The target is a bacterial YCII-related domain-containing protein.

Target sequence: MKFLVSVIDSQTRSPHTPQEIKAIDDFNDKLSAHGQRIFAGGLDSPASAIVFDNRNGANKSSEGPFISSDEFFSGFWIIEAESMEIAKELAAEGSRSCNRKVELRPLLG

Starting nanobody, numbered sequentially along the chain: QVQLVESGGGLVQAGDSLRLSCAASGLTLSDYIMGWFRQAPGREREFVASIQWSDGTTYGTDSVKGRFAISRDNAKNTMYLQMNSLKPEDTAVYYCAAVRYTPYGNSKWYWGQGTQVTVSS

In silico complex, binder last:
């Protein structure tokens, strides 16, 4: 089963410390050792987002995130896990490693 | 070829001061965070202090705040750790590190060989 683990940050949050960076790298190594790491990456700030809305030929776009919020996605993992219970454990470990709130969501298919 | 070379460790008494140095070569440090980690016998390596090379922003762990100060000499590609009011619990091998952060990917770490600091009662 595949899951998205989204990292949630706020505009008042400091950058990652070297301790957090090392913990993230250690977590990535553990995921890879168990075949559980598909992909991971960081996201630029919400100010870098662009929304395109072409539903029904609308031809609209706007700069900024699709919703104005104090919290935003700052990164993510796509993981492979045998069950939802294993995925929950991995998401909790990911949250501890990056010292950030995360959201776990299963991929459809 | 990347090299981080620590110096300045030694044996001192509790309450004394030491200054550690880390000379970096083979890196363009402006993209890096440099820092100090330490490892006491039978314990895991722990973070001590860091400096963002580009702007000089520093961070230190709570156990060393007010006693240790990190600094840099940009012209010499050298980082320093001033350790004041040393305690026996500061006894460890001190490692210099440099990391170019890759958000949620695997970052590239470089490590020195370490320098021993021993603080006797």
């Amino acid at each position: 089963m595949k899951f998205l683990v989204s990292v949630i940050d706020s505009q008042t949050r400091s950058p990652h410390t070297p301790q957090e960076i090392k913990a993230i790298d250690d977590f990535n190594d553990k995921l890879s050792a168990h075949g559980q790491r598909i992909f991971a990456g960081g996201l630029d700030s919400p100010a870098s987002a662009i929304v395109f809305d072409n539903r029904n030929g609308a031809n609209k776009s706007s700069e900024g995130p699709f919703i104005s919020s104090d919290e935003f996605f700052s990164g993510f993992w796509i993981i492979e896990a045998e069950s939802m219970e294993i995925a929950k454990e991995l998401a909790a470990e990911g949250s501890r490693s990056c010292n950030r709130k995360v959201e776990l969501r299963p991929l459809l298919g | 070829q990347v090299q981080l070379v620590e110096s300045g460790g030694g044996l001192v008494q509790a309450g004394d001061s030491l200054r550690l140095s880390c000379a970096a070569s083979g890196l363009t440090l402006s993209d890096y965070i440099m820092g100090w980690f330490r490892q006491a016998p039978g314990r895991e390596r722990e973070f001590v202090a860091s400096i963002q090379w580009s702007d000089g922003t520093t961070y230190g762990t709570d156990s060393v705040k007010g006693r240790f100060a990190i600094s840099r000499d940009n012209a010499k590609n050298t980082m320093y750790l001033q350790m004041n009011s040393l305690k026996p619990e500061d006894t460890a091998v001190y490692y210099c590190a440099a990391v170019r952060y890759t958000p949620y990917g695997n970052s590239k770490w470089y490590w020195g060989q370490g320098t021993q600091v021993t603080v006797s009662s």

All the structures and binding effects described here are computed predictions, and none has been measured in a laboratory.

## Mutant 1

How does the starting nanobody respond to Ile33Val in CDR1 with Tyr104Leu and Ser107Glu in CDR3?

Computed binding goes down, and the mutant has no reliable pose. In the original, Ile33 rests on the target's Pro18, and the Ser107 backbone hydrogen-bonds to its Asp25. Tyr104 fills a pocket that includes the target's Val7, Ile24 and Trp77. Leucine may fill it poorly and glutamate may repel Asp25, but these effects cannot be separated. The starting nanobody remains the working design.

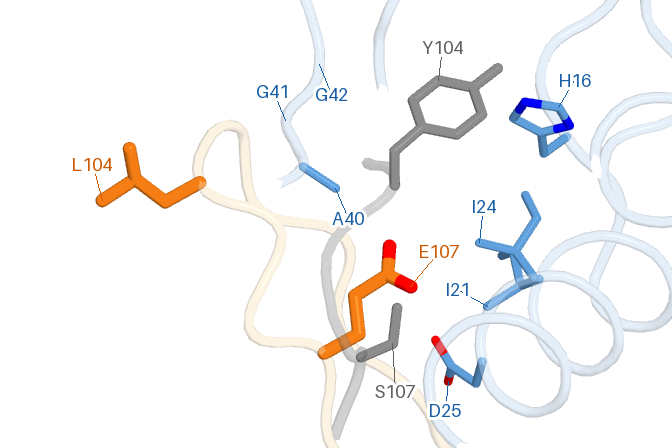
Tyr104Leu and Ser107Glu on the earlier pose, near target His16, Ile24 and Asp25, with old side chains gray, new ones orange and target residues blue. The close-ups each come from a single predicted structure, whose polar contacts are dashed; the text goes by what most predictions agree on, which may be fewer bonds.

## Mutant 2

What follows from Tyr59Leu in CDR2 with Tyr101His and Pro103Trp in CDR3?

This mutant comes out ahead in the prediction and becomes the working design. All three positions keep their target partners: 59 touches Thr17, 101 touches His16 and Ile21, and 103 pairs backbone to backbone with Gly42. The binder's Ser107 adds a hydrogen bond to target Asp25, while its Asn106 loses one to Asp29. These small changes do not clearly explain the gain or single out a substitution.

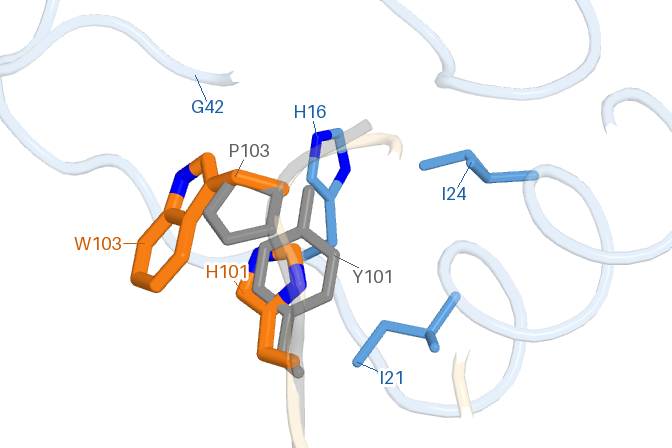
Tyr101His and Pro103Trp with target His16, Ile21, Ile24 and Gly42.

## Mutant 3

What happens when Tyr104Arg puts a charged side chain in place of the pocket's aromatic ring?

The mutant scores level with the working design and is not kept. The pose shifts: Arg104 gives up tyrosine's pocket contacts, keeps a backbone hydrogen bond to the target's Arg37 and lies against its Phe39. The binder's Ile33, Gln52 and Leu59 gain contacts on the target loop at Ser14 and Pro15, which may offset the losses.

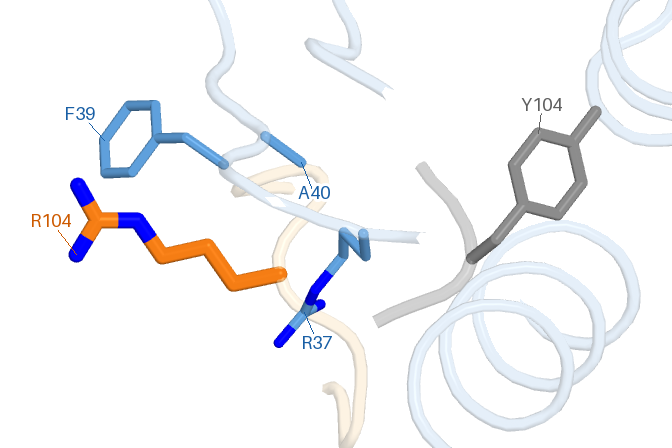
Tyr104Arg near target Arg37, Phe39 and Ala40, with the old binder laid onto the new pose.

## Mutant 4

How does Ser107Val, in CDR3, compare?

It is far inferior by the score and is dropped, with no dependable pose. Ser107 hydrogen-bonds to the target's Asp25 through both backbone and side chain. Valine has no hydroxyl and brings a branched, nonpolar group up to that carboxylate, a likely reason for the loss.

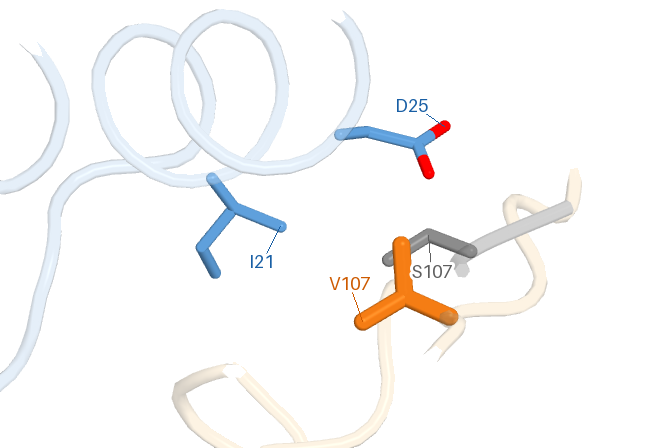
Ser107Val beside target Ile21 and Asp25.

## Mutant 5

Where do Tyr104His, Gly105Leu and Ser107Asn take the design?

Computed binding goes down sharply, the pose becomes uncertain, and the working design stands. Three CDR3 contacts are at stake: Tyr104 in the target pocket, the Gly105 backbone bond to target Asn28, and the Ser107 bonds to target Asp25. Histidine is smaller and more polar than tyrosine, and leucine restricts a backbone that glycine leaves flexible. Any of the three substitutions could be responsible.

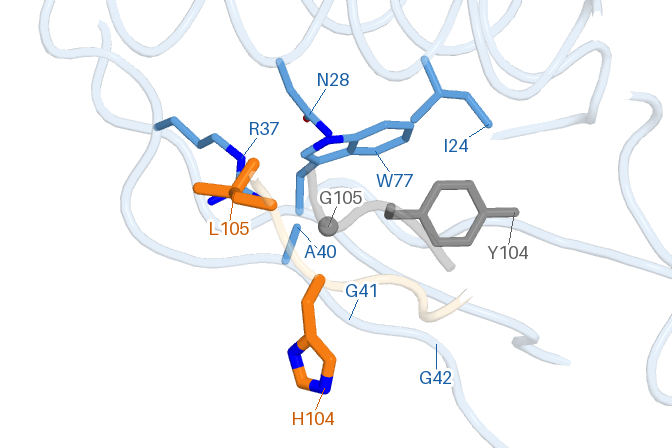
Tyr104His and Gly105Leu on the earlier pose, near target Ile24, Asn28 and Trp77.

## Mutant 6

What does Thr57Arg in CDR2 do when paired with Tyr104Arg?

The pair scores far above the working design and replaces it. Thr57 has no stable contact, whereas Arg57 forms a salt bridge with the target's Asp9, hydrogen-bonds to the backbone of Ser10 and Arg13, and lies against Gln11 and Pro15, despite the like charge of target Arg100 nearby.

The pose shifts as in mutant 3, with Arg104 leaving the pocket and bonding to target Arg37 and Ala40. Since Tyr104Arg alone is neutral, Arg57 probably supplies the gain, though it may need the shifted pose.

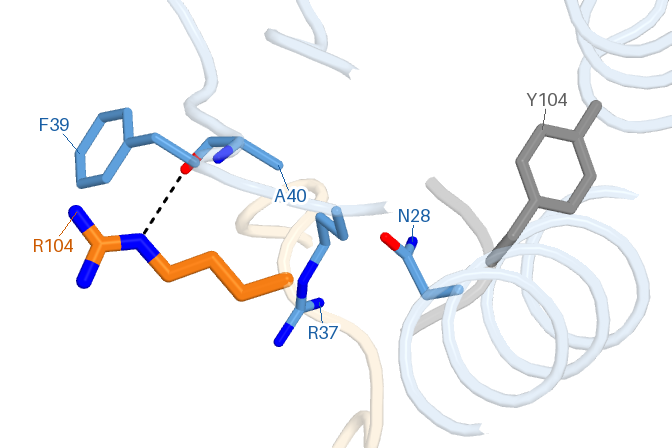
Tyr104Arg near target Asn28, Arg37, Phe39 and Ala40, with the old binder laid onto the new pose.

## Mutant 7

What is the effect of Ile33Ser together with Arg57Phe?

The mutant comes out far behind in the prediction and is set aside. Ser33 trades isoleucine's packing on target Pro15 and His16 for a hydrogen bond to the His16 backbone and contact with Thr17 and Pro18. Phe57 only grazes target Ser14. Its ring cannot reproduce arginine's salt bridge or hydrogen bonds, which is plausibly the greater cost.

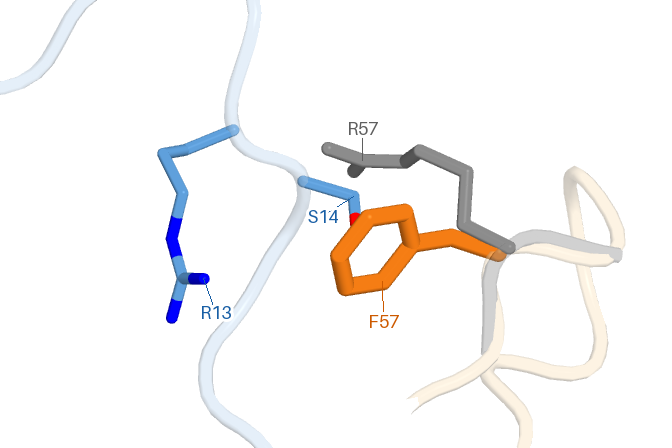
Arg57Phe near target Arg13 and Ser14, with the old binder laid onto the new pose.

## Mutant 8

How does another positive charge in CDR2, Ser54Lys, affect the design?

Computed binding holds about steady, so serine stays. Ser54 only brushes the target's Asp44 and Ser45. Lysine reaches further, touching Asp44 and hydrogen-bonding to the backbone of target Leu43, but it forms no salt bridge. The binder's Ile33 also loses contact with target Pro15, so gains and losses may cancel.

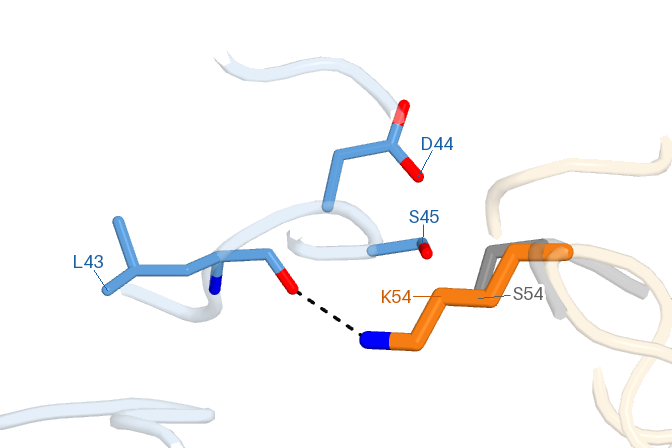
Ser54Lys with target Leu43, Asp44 and Ser45.

## Mutant 9

How do Ile33Pro and Ser107Gly fare together?

They score far below the working design, yield no trustworthy pose and are discarded. Ile33 normally sits against the target's Pro15 and His16, and proline there could distort CDR1. Glycine removes the hydroxyl that Ser107 offers to target Asp25, as valine does in mutant 4.

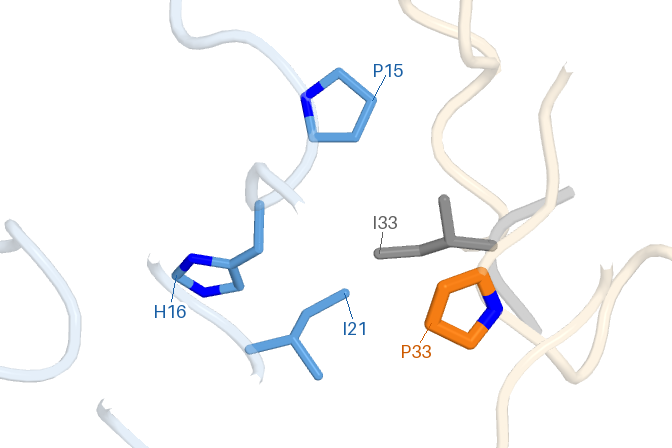
Ile33Pro on the earlier pose, near target Pro15, His16 and Ile21.

## Mutant 10

What comes of Gly105Glu and Trp109Met in CDR3?

The result is far inferior by the score, with no settled pose, and neither is kept. Gly105 lies at the edge of the target's Asp25, Asn28 and Arg37, so glutamate may bring crowding and repulsion from Asp25. Methionine removes the broad ring that Trp109 lays on target Pro18. Either could account for the drop.

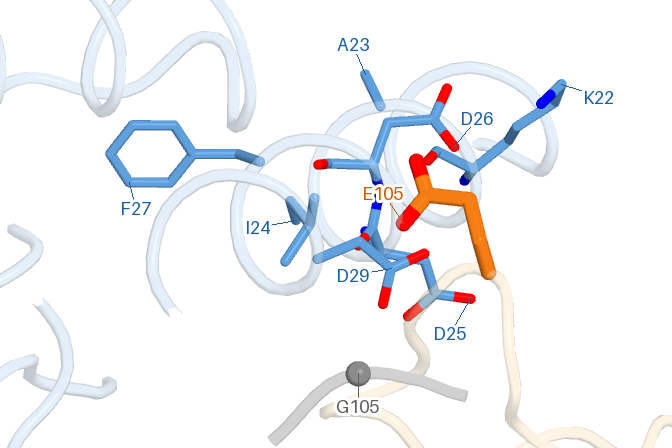
Gly105Glu on the earlier pose, near target Asp25, Asp26 and Asp29.

## Mutant 11

Does Thr102Ile, in CDR3, change the prediction?

Yes, computed binding goes up, and this becomes the working design. Both threonine and isoleucine pair with the target's Gly42 through the backbone, and the only added contact is between the binder's His101 and target Ile21. Isoleucine may steady the loop in an extended shape, but the contacts explain little of the gain.

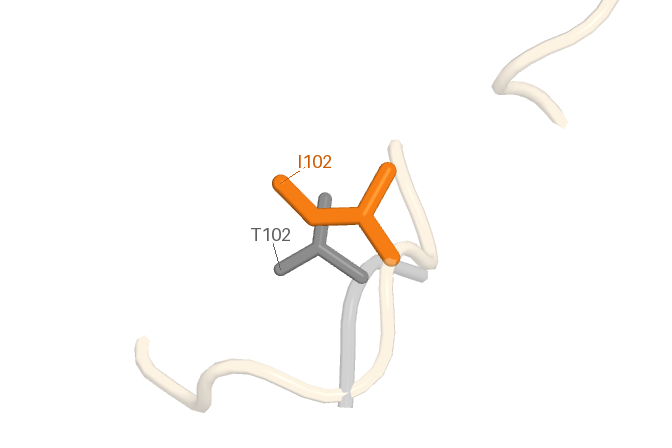
Thr102Ile, with no target residue close enough to be drawn.

## Mutant 12

What happens with Arg57Thr, Trp103Pro and Arg104Phe?

The mutant falls far behind in the prediction, lacks a reliable pose and is not adopted. In the working design, Trp103 occupies the pocket once held by Tyr104, touching the target's Val7, His16, Ile24, Gly41, Gly42, Gly75, Trp77 and Cys98. Proline is too small to fill it, and Phe104, replacing an arginine that bonds through its backbone to target Arg37, is not enough to compensate. Threonine also removes the salt bridge to target Asp9, so both anchors are probably compromised.

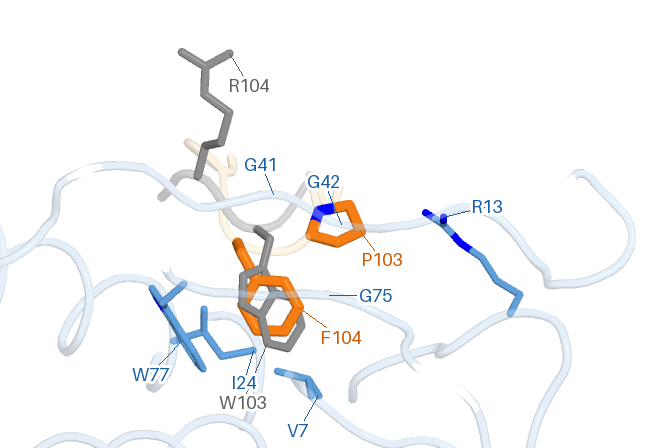
Arg104Phe and Trp103Pro near target Val7, Ile24, Gly41 and Trp77.

## Mutant 13

Does trimming a CDR2 side chain with Ile51Val matter?

The mutant scores about the same, and isoleucine is retained. Both side chains make only glancing contact with the target's Pro15, so removing one carbon apparently changes little.

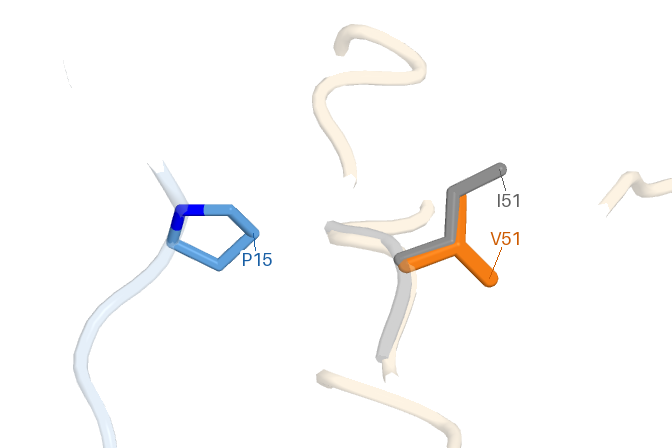
Ile51Val near target Pro15.

## Mutant 14

What does Arg57Thr do by itself?

Computed binding goes down steeply, so arginine stays. Threonine only skims the target's Arg13 and Pro15, losing the Asp9 salt bridge and the bonds to the target backbone. New packing by the binder's Leu59 on target Pro15 and Trp109 on target Ile21 does not make up the difference. This isolates position 57 and supports the reading of mutant 6.

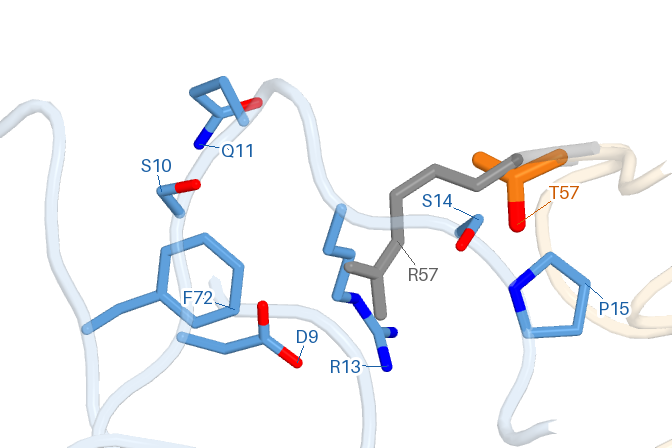
Arg57Thr with target Asp9, Ser10, Gln11, Arg13 and Pro15.

## Mutant 15

How does the interface respond to three larger side chains, Ile33Trp, Gly105Leu and Asn106Arg?

The mutant is far inferior by the score and is left behind, its pose unresolved. Ile33 rests on the target's Pro15, Gly105 lies at the edge of its Asp25 and Asn28, and the Asn106 backbone bonds to Asp25. Crowding is a reasonable guess, although the position responsible is unknown.

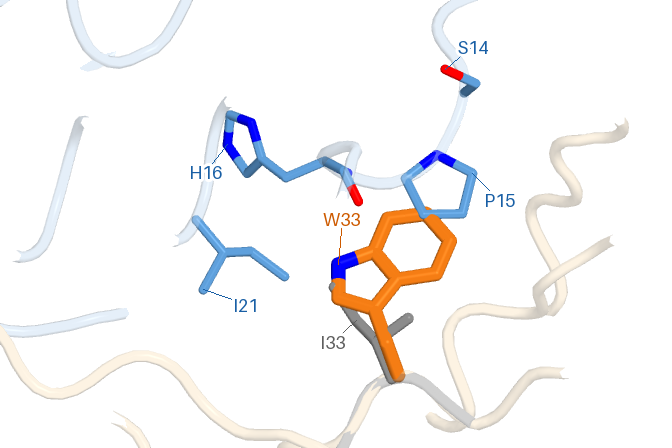
Ile33Trp on the earlier pose, near target Ser14, Pro15, His16 and Ile21.

## Mutant 16

What do Ile33Asn and Leu59Phe bring?

They score below the working design and are not carried forward. Asn33 exchanges packing on the target's Pro15 for a hydrogen bond to its His16 backbone. Phe59 keeps leucine's contacts with target Ser14 and Thr17 and adds Pro15. However, the binder's Arg57 loses its own contact with Pro15, and Asn106 loses its bond to target Asp25, suggesting that the new contacts come at the expense of existing ones.

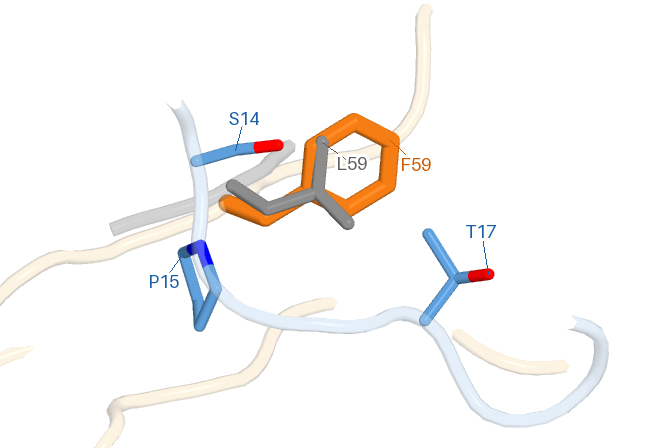
Leu59Phe against target Ser14, Pro15 and Thr17.

## Mutant 17

How does the combination of Ser54Ala, Ile102Val and Arg104Trp compare?

It comes out well behind in the prediction, with no convincing pose, and the working design is unchanged. Ser54 hardly touches the target, while Ile102 and Arg104 bond through their backbones to target Gly42 and Arg37. Those contacts do not explain so large a loss. A second tryptophan beside Trp103 might disturb the loop, but it is not tried alone.

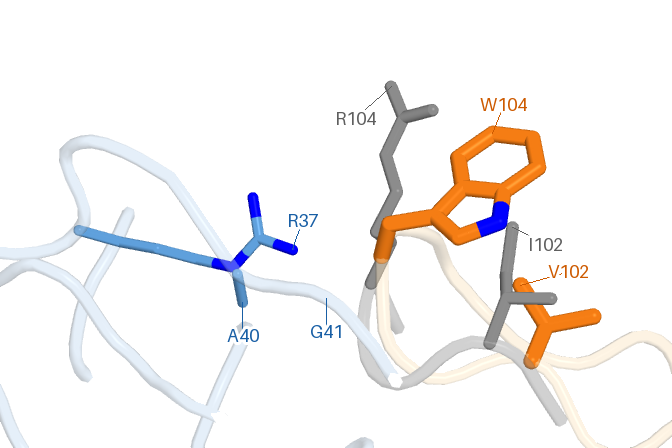
Arg104Trp and Ile102Val near target Arg37, Ala40 and Gly41.

## Mutant 18

What results from Ile33Met, Arg57Glu and Ser107Asn?

Computed binding goes down a long way, no dependable pose emerges, and the mutant is dropped. Glutamate reverses the charge that pairs with the target's Asp9. The other substitutions alter the side chains facing target Pro15 and Asp25, and their share of the loss is unknown.

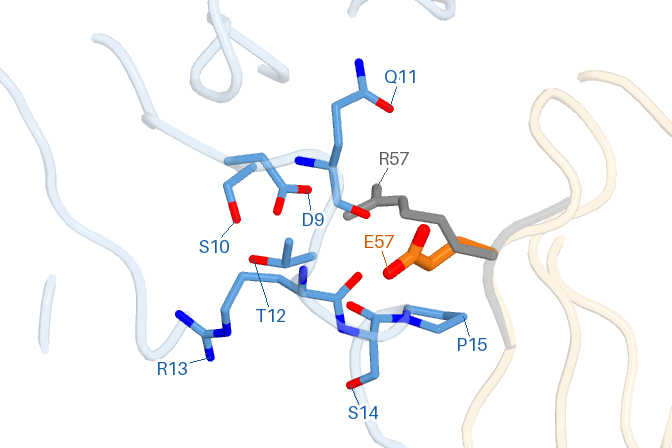
Arg57Glu on the earlier pose, near target Asp9, Ser10, Gln11 and Arg13.

## Mutant 19

And what does Arg57Glu do with no other substitution?

It too scores far below the working design, which stands. Glu57 makes only slight contact with the target's Gln11, Arg13 and Pro15. It cannot pair with Asp9 or donate arginine's hydrogen bonds, and the nearby target Arg100 offers no rescue. Since threonine also does badly, losing arginine's interactions may matter more than any added repulsion.

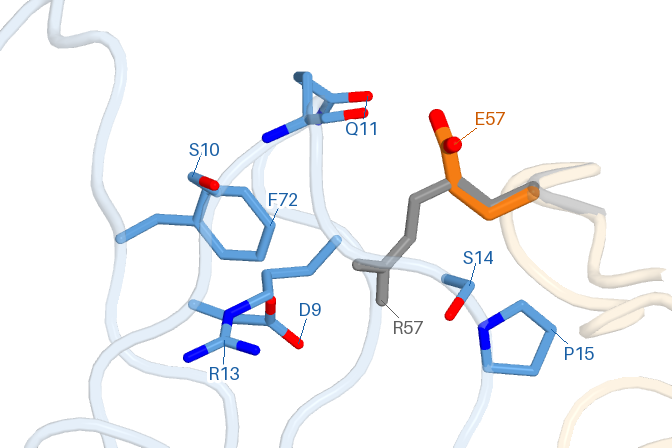
Arg57Glu with target Asp9, Ser10, Gln11, Arg13 and Pro15.

## What the predictions favor

The best design overall is mutant 11, carrying Thr57Arg, Tyr59Leu, Tyr101His, Thr102Ile, Pro103Trp and Tyr104Arg. It scores far above the starting nanobody, and its interface is predicted with confidence.

Final sequence: QVQLVESGGGLVQAGDSLRLSCAASGLTLSDYIMGWFRQAPGREREFVASIQWSDGRTLGTDSVKGRFAISRDNAKNTMYLQMNSLKPEDTAVYYCAAVRHIWRGNSKWYWGQGTQVTVSS

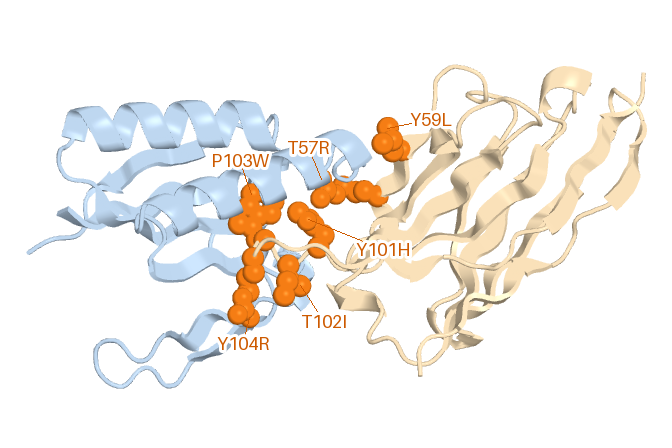
The whole final complex, with the target pale blue, the binder pale orange and side chains that differ from the start as orange spheres.

The predictions favor three main points of attachment. Binder position 57 wants arginine, which reaches the target's Asp9 and the neighboring backbone. Position 107 wants serine, whose small hydroxyl side chain meets target Asp25. The target pocket around Val7, Ile24 and Trp77 appears to want a large aromatic ring, here Trp103, though no single substitution tests that residue's removal.

Around these, isoleucine is preferred to threonine at binder position 102, whose backbone pairs with target Gly42. The binder's Ile33 and Leu59 supply nonpolar packing along the target's Ser14 to Thr17 loop, and its Phe37, Phe47 and Trp109 cover target Pro18. Valine at binder position 51 and lysine at 54 make little predicted difference.

The clearest things to avoid are threonine or glutamate at binder position 57 and valine at 107. Replacing the binder's Ile33 or enlarging its Gly105 also accompanies lower predicted binding every time, but always alongside other substitutions, so those warnings are less certain.